A tyrosine on a short helix is the landmark of this site on the Cupin type-2 domain-containing protein, where it joins a strand rich in valine and leucine to form a hydrophobic patch with charged edges. Variants of a nanobody were ranked against this surface. All structures and effects below were predicted by a model, and real binding may differ.

Target: MESKAKETQTRPREIVRVLYDYELKSAPGKSIIALELEYPPNGFTPPHRHGGATVMALVTEGHILSGMNGNPPKVYEVGESFIEQPGCHHTVGETNSQHKRAKAIAVFFVDTEVVRQGYEGLTILDKGW

Starting nanobody: EVQLVESGGGLVQPGGSLRLSCAASGFTFSFYLMGWFRQAPGQEREFVAWIVIGTSNTYYSDSAKGRFTISRDNAKNTVYLQMNSLKPEDTGVYFCAKIAFTLAPWRWYYSWGQGTQVTVSS

Predicted starting complex, target first:
């Protein structure tokens, strides 16, 4: 079952492309994983966490509404960034437009063991989603 | 329009080798994780191998490790699967995939080719 077919009845979901996967020599046991996130118009990501990872996201196209840890969400424009420290709860993540897409590069600093068998461990979804 | 065209399948004896190719078009090839999957009759499509973009890191199923090698040529928009030491259990239709994901939850999002038949028998 493809997630695309299930989403025909909900808001469009983000598309993630895995760009880079580097093991760090300067921090043994850690990796940098670089993702590109693309949000279609009216797109959103359900509330989630990234566990023990630190994540820096940089907006590269459009506008992203992002909110964390119960704080009011903010609009981030091209060239602006936000950081998710370990344990961060990313509660709002969406395109701030019904007509234009948005993109960001998300760089994960994460234990290599989390990604040794693939990338499913990068995200922990809230219950109910 | 995304197009993935597999080739190189055929009939081979046990112990033999085949090299599969997948020509891609309609998207920026160098931006996507590419993979190979296979499907035997009456079974679900199963993962064989994938290759990450920038570092060319490769990942293999347990059944493929040591026998199969995935590679890509970004200049030719082509991904390959070199299959050595083939066994009857490797028989099936092999599909090339353009792979992306959703983030939360982490879910695979595929575009598939039409497949190429690999038959390993005497």
């Amino acid at each position: 079952m493809e997630s695309k077919a299930k989403e025909t009845q909900t808001r469009p979901r983000e598309i993630v492309r895995v760009l880079y996967d580097y093991e760090l020599k300067s921090a043994p046991g850690k990796s940098i994983i670089a993702l590109e996130l693309e949000y279609p118009p009216n797109g959103f990501t359900p509330p989630h966490r990234h566990g023990g990872a630190t994540v820096m996201a940089l907006v590269t196209e459009g506008h992203i509404l992002s909110g964390m840890n119960g704080n009011p969400p903010k609009v981030y424009e091209v060239g602006e960034s936000f950081i998710e420290q370990p344990g961060c709860h990313h509660t709002v993540g969406e395109t701030n437009s019904q007509h234009k897409r948005a993109k960001a590069i998300a760089v994960f600093f994460v234990d290599t063991e989390v990604v040794r068998q693939g990338y499913e461990g990068l995200t922990i979804l809230d219950k109910g989603w | 329009e995304v197009q993935l065209v597999e080739s190189g399948g055929g009939l081979v004896q046990p112990g033999g080798s085949l090299r599969l190719s997948c020509a891609a078009s309609g998207f920026t090839f160098s931006f996507y994780l590419m993979g190979w999957f296979r499907q035997a009759p009456g079974q679900e499509r199963e993962f064989v191998a994938w290759i990450v973009i920038g570092t060319s890191n490769t990942y293999y199923s347990d059944s493929a490790k040591g026998r199969f090698t995935i590679s890509r040529d970004n200049a030719k928009n082509t991904v390959y699967l070199q299959m050595n030491s083939l066994k009857p259990e490797d028989t099936g239709v092999y599909f090339c995939a353009k792979i992306a994901f959703t983030l939360a939850p982490w879910r695979w999002y595929y575009s598939w080719g039409q497949g190429t038949q690999v038959t390993v028998s005497s």

Numbering is sequential along each chain, not by an antibody scheme. In the starting model, the binder's W50 and W106 touched that tyrosine, target Y119. CDR3 lay along target R13 to V18, while CDR2 reached L19 and D21. Each mutant was made from the working design, the best variant up to that point.

## Mutant 1: T55->G + A104->P

Computed binding fell sharply with T55->G + A104->P. In CDR2, T55 had no steady target contact, whereas A104 in CDR3 had hydrogen-bonded through its backbone to target R13 and E14 and rested against H48. The mutant could not be placed reliably, and this pairing did not separate the two effects.

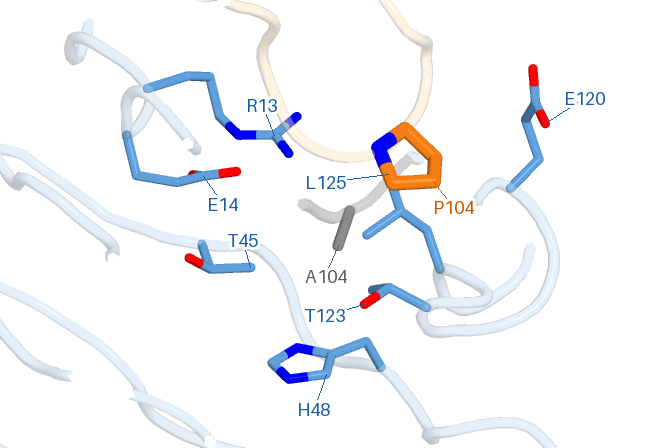
A104->P near target R13, E14 and H48, with the old side chain gray, the new one orange and target residues blue. Dashes in these pictures mark polar contacts in a single prediction; the discussion ignores those that don't recur across predictions.

## Mutant 2: F101->Y

F101->Y made the modelled interaction far weaker. This CDR3 residue had paired backbone to backbone with target V16 and laid its ring on V18. No dependable complex emerged with tyrosine, perhaps because its hydroxyl was costly to bury among hydrophobic groups.

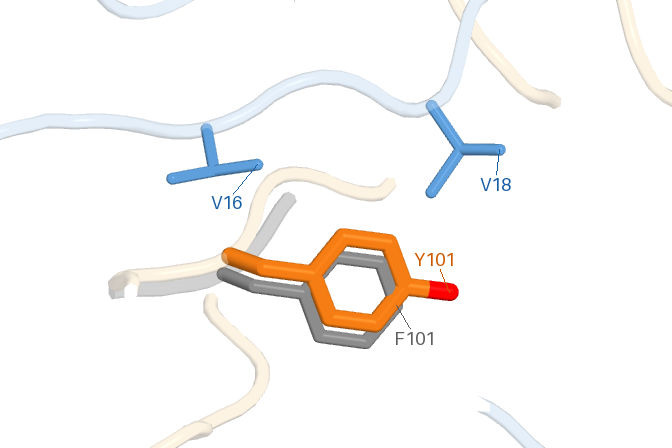
F101->Y beside target V16 and V18.

## Mutant 3: A104->P

On its own, A104->P sent computed binding steeply down, leaving the binder's position uncertain. Proline lacks an amide hydrogen and restricts the backbone, which probably disturbed the bonding to target R13 and E14. The glycine of mutant 1 was therefore not needed for a large loss.

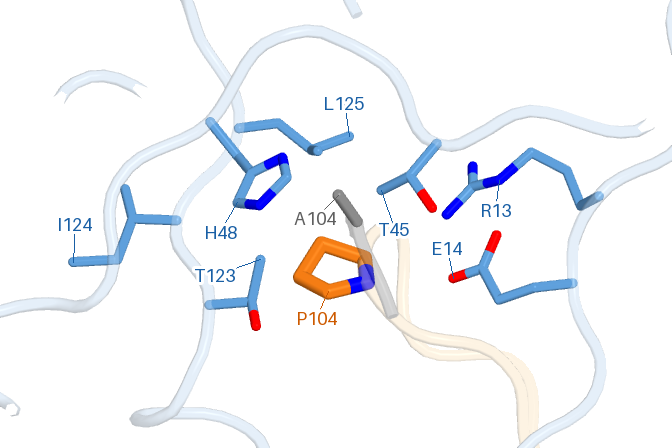
A104->P among target R13, E14, T45 and H48.

## Mutant 4: T102->E + L103->F

With T102->E + L103->F, the modelled interaction became much weaker. In CDR3, T102 had only grazed target R13, E14 and V16. L103 had made backbone hydrogen bonds to target E14 and T123 while nestling against E14, V16, T45 and H50. Repulsion from E14 or crowding by the ring could explain why no reliable arrangement was found, but neither mutation was isolated.

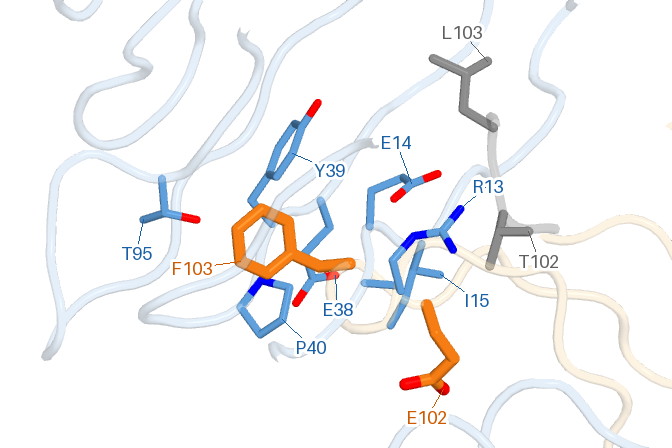
T102->E + L103->F laid onto the earlier design's pose, near target R13, E14, I15 and Y39.

## Mutant 5: N57->R + A100->T

Computed binding went up with N57->R + A100->T, and this became the working design. In CDR2, N57 had hydrogen-bonded to the backbone of target D21. The longer, positive arginine lay against D21 and formed salt bridges with it and E23. In CDR3, T100 settled against target I15, which alanine had only brushed.

Elsewhere, binder T55 gained a hydrogen bond to the D21 backbone, L103 lost its contact with target V16, and R107 came near the like-charged target R13. Charge pairing and added packing were both plausible sources of the gain.

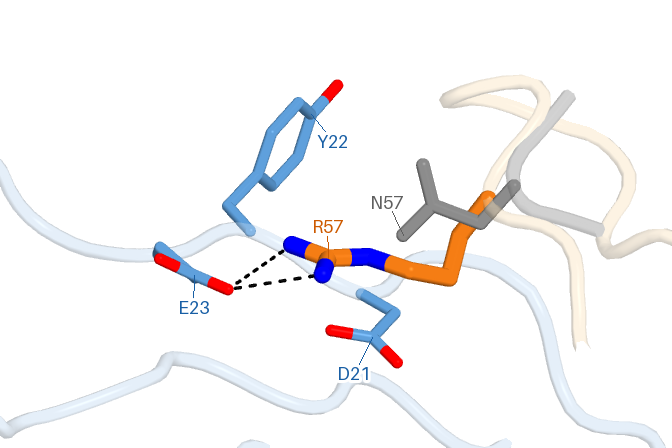
N57->R facing target D21, Y22 and E23.

## Mutant 6: W108->K

W108->K left computed binding about level and was not kept. The CDR3 tryptophan had leaned on target E120, while lysine found no steady partner despite its complementary charge. That contact apparently contributed little.

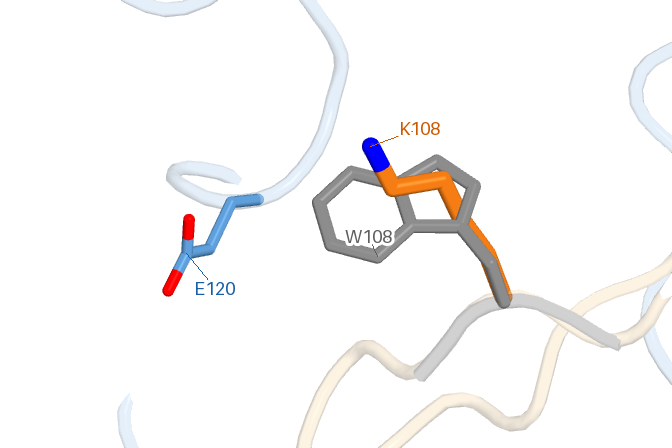
W108->K near target E120.

## Mutant 7: R57->H

The modelled interaction was essentially unchanged by R57->H, so arginine stayed. Histidine gave up the salt bridges but still lay against target D21 and hydrogen-bonded to it. A polar partner for D21 thus seemed to serve about as well as a full positive charge.

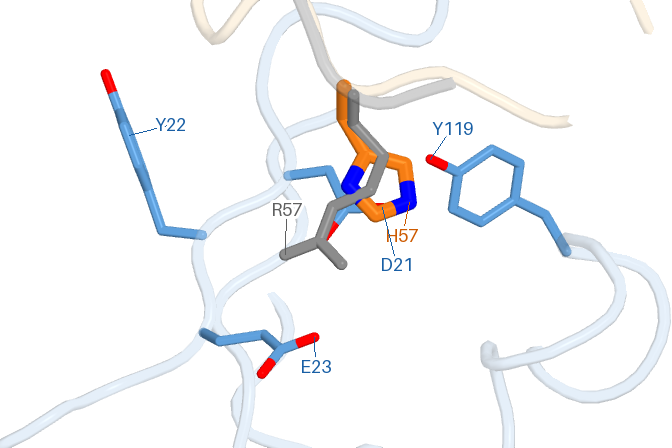
R57->H with target D21, Y22, E23 and Y119.

## Mutant 8: T102->Y

T102->Y caused a large drop in computed binding. The threonine's faint contacts with target R13, E14 and V16 did not explain so great a loss, and the mutant gave no trustworthy structure. Possibly the loop had no room for an aromatic ring, or relied on threonine for its shape.

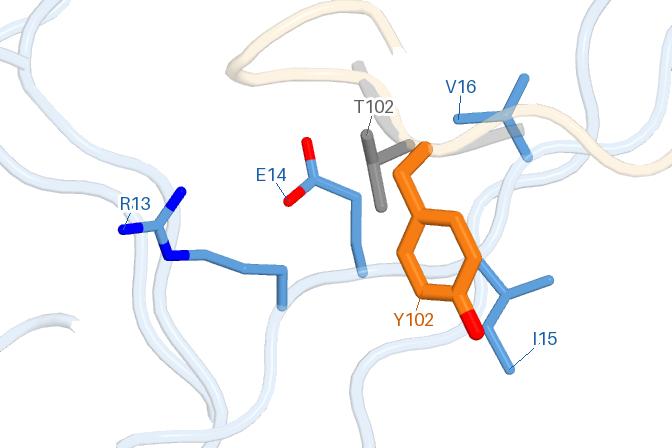
T102->Y alongside target R13, E14, I15 and V16.

## Mutant 9: Y32->F + R57->G

Together, Y32->F + R57->G weakened the modelled interaction. In CDR1, phenylalanine preserved the packing against target R17. Glycine lost the contacts with target D21 and E23, and binder T55 lost its bond to the D21 backbone, although V52 gained contact with target V18. This pointed to the glycine, without excluding a role for the missing hydroxyl.

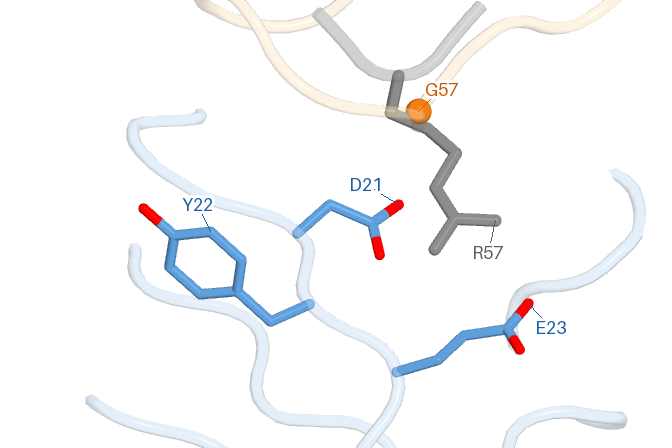
R57->G opposite target D21, Y22 and E23.

## Mutant 10: W106->G

Computed binding plunged with W106->G. This CDR3 tryptophan had spanned target V16, V18 and L35 on the strands and Y119, E120 and L122 on the helical side. Glycine presumably left that largely hydrophobic space empty and loosened the loop, and no convincing complex was predicted.

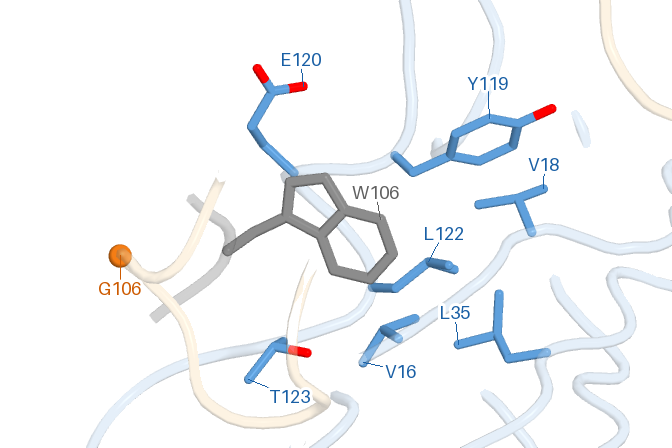
W106->G laid onto the earlier design's pose, among target V16, V18, L35, Y119 and L122.

## Mutant 11: A104->P

In the background carrying R57 and T100, A104->P lowered computed binding, though less severely than before. This time the complex could be interpreted: proline kept the backbone hydrogen bond to target R13 but lost the one to E14, consistent with its missing amide hydrogen. Its ring touched target T45, H48, T123 and L125.

Contacts also shifted elsewhere, with binder L33, I53 and L103 losing packing while V52, T55 and T102 gained some. The proline's broader contact apparently did not repay these disturbances.

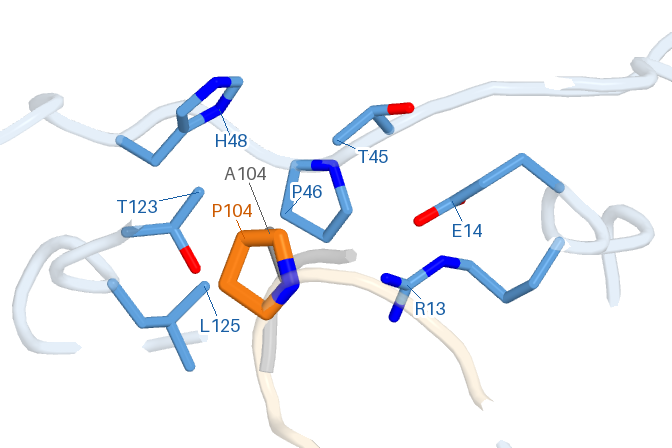
A104->P surrounded by target R13, E14, T45, H48, T123 and L125.

## Mutant 12: P105->M

A far weaker modelled interaction followed P105->M. The CDR3 proline had rested on target L125, and the mutant had no well-defined placement. Since methionine is also hydrophobic, the likelier loss was proline's compact shape or its restraint on the loop.

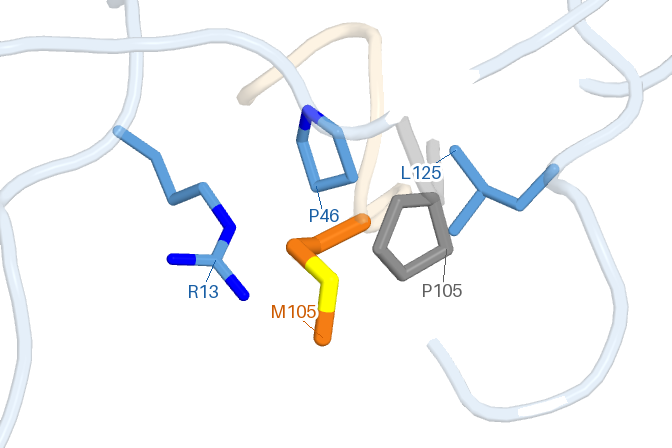
P105->M near target R13, P46 and L125.

## Mutant 13: A104->P + W106->T

A104->P + W106->T greatly reduced computed binding and gave no reliable complex. It altered both the backbone that bonded to target R13 and E14 and the ring that reached from V16 to Y119. Threonine was probably too small to replace tryptophan, though the proline was already harmful alone.

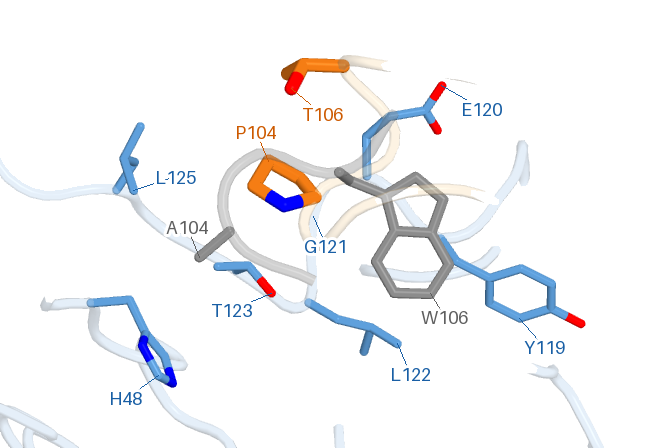
A104->P + W106->T laid onto the earlier design's pose, with target H48, Y119, L122 and L125.

## Mutant 14: L33->I + T102->Y

The modelled interaction weakened drastically with L33->I + T102->Y. In CDR1, L33 had touched target V18, while T102 skimmed R13, E14 and V16. The new contacts were too uncertain to read. Because T102->Y alone had caused a large loss, the effect of isoleucine remained unknown.

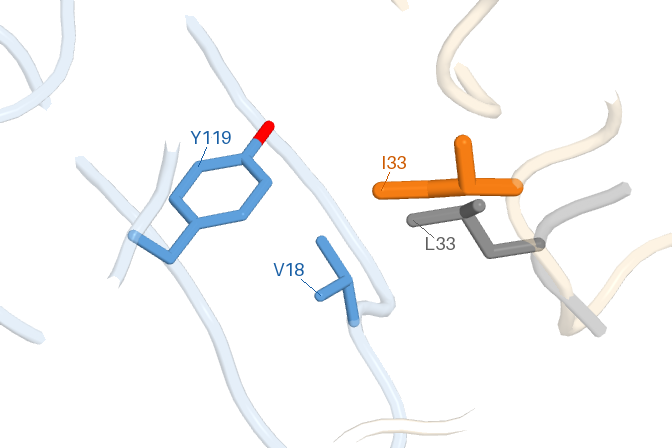
L33->I beside target V18 and Y119.

## Mutant 15: Y32->P

Y32->P brought computed binding down. Tyrosine had lain against target R17, whereas proline only brushed V18. Among other shifts, binder I53 left target L19, while T55 and L103 gained packing on target Y20 and V16, respectively. Losing a flat ring beside the arginine, or distorting CDR1, could account for the decline.

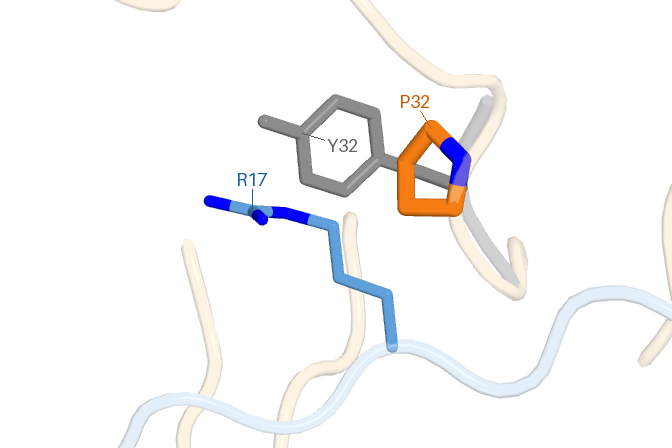
Y32->P next to target R17.

## Mutant 16: I53->M

I53->M strengthened the modelled interaction and was carried forward. In CDR2, isoleucine had contacted target L19, and methionine reached both L19 and Y20. The extra contact may have helped, as may the removal of a branch close to the binder's backbone.

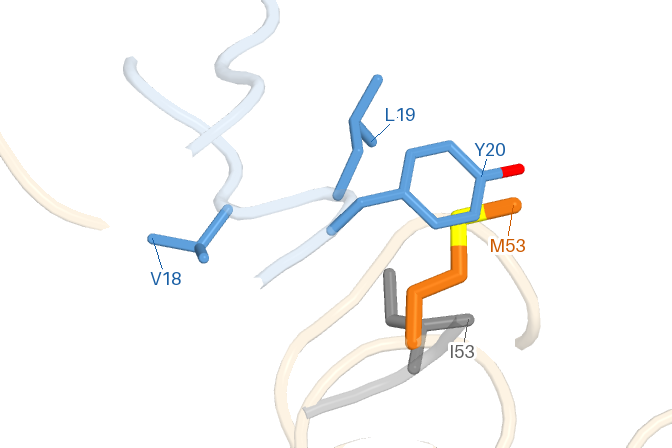
I53->M along target V18, L19 and Y20.

## Mutant 17: M53->A

Computed binding rose with M53->A, which entered the working design. Alanine gave up the packing on target L19 and Y20 and only skimmed V18 and L19, so side-chain contacts did not explain the gain. One reading that fits isoleucine, methionine and alanine alike is that less crowding let CDR2 sit more comfortably against the strand.

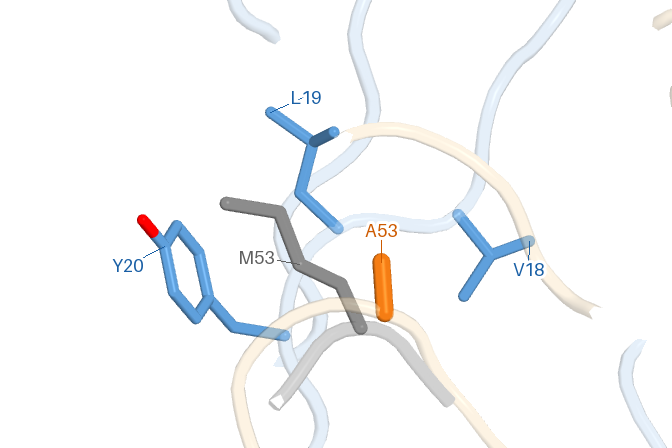
M53->A along target V18, L19 and Y20.

## The resulting interface

Mutant 17 was the best design overall, with computed binding far above the start. Its net mutations were I53->A + N57->R + A100->T.

Final nanobody: EVQLVESGGGLVQPGGSLRLSCAASGFTFSFYLMGWFRQAPGQEREFVAWIVAGTSRTYYSDSAKGRFTISRDNAKNTVYLQMNSLKPEDTGVYFCAKITFTLAPWRWYYSWGQGTQVTVSS

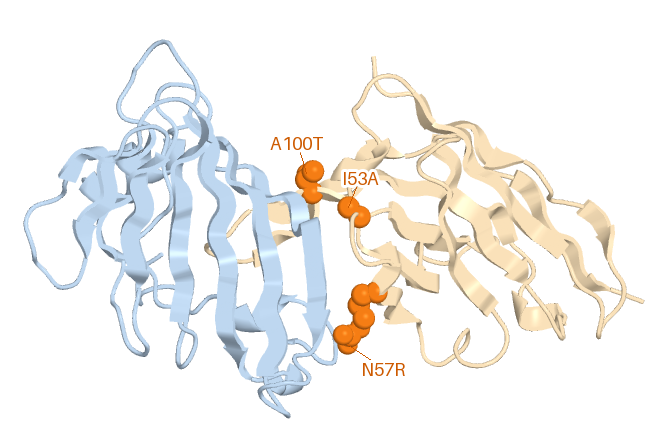
The whole final complex, with the target pale blue, the binder pale orange and side chains that differ from the start as orange spheres.

In this confidently predicted interface, CDR3 retained its central contacts. In CDR2, G54 paired with the backbone of target L19, T55 lay along Y20 to Y22, and Y59 hydrogen-bonded to target D21, Y119 and the V115 backbone.

The predictions favor a binder anchored by CDR3: phenylalanine at 101 against target V16 and V18, tryptophan at 106 between the strands and Y119, and threonine, leucine, alanine and proline at 102 to 105, preserving backbone bonds to target R13, E14 and T123. Around this core, they favor an aromatic residue at 32 against target R17, a small one at 53, and arginine or histidine at 57 facing target D21, with threonine at 100 possibly helping at I15. Position 108 appears more tolerant. They disfavor proline at 32 or 104, tyrosine at 101 or 102, methionine at 105, and loss of the large ring at 106.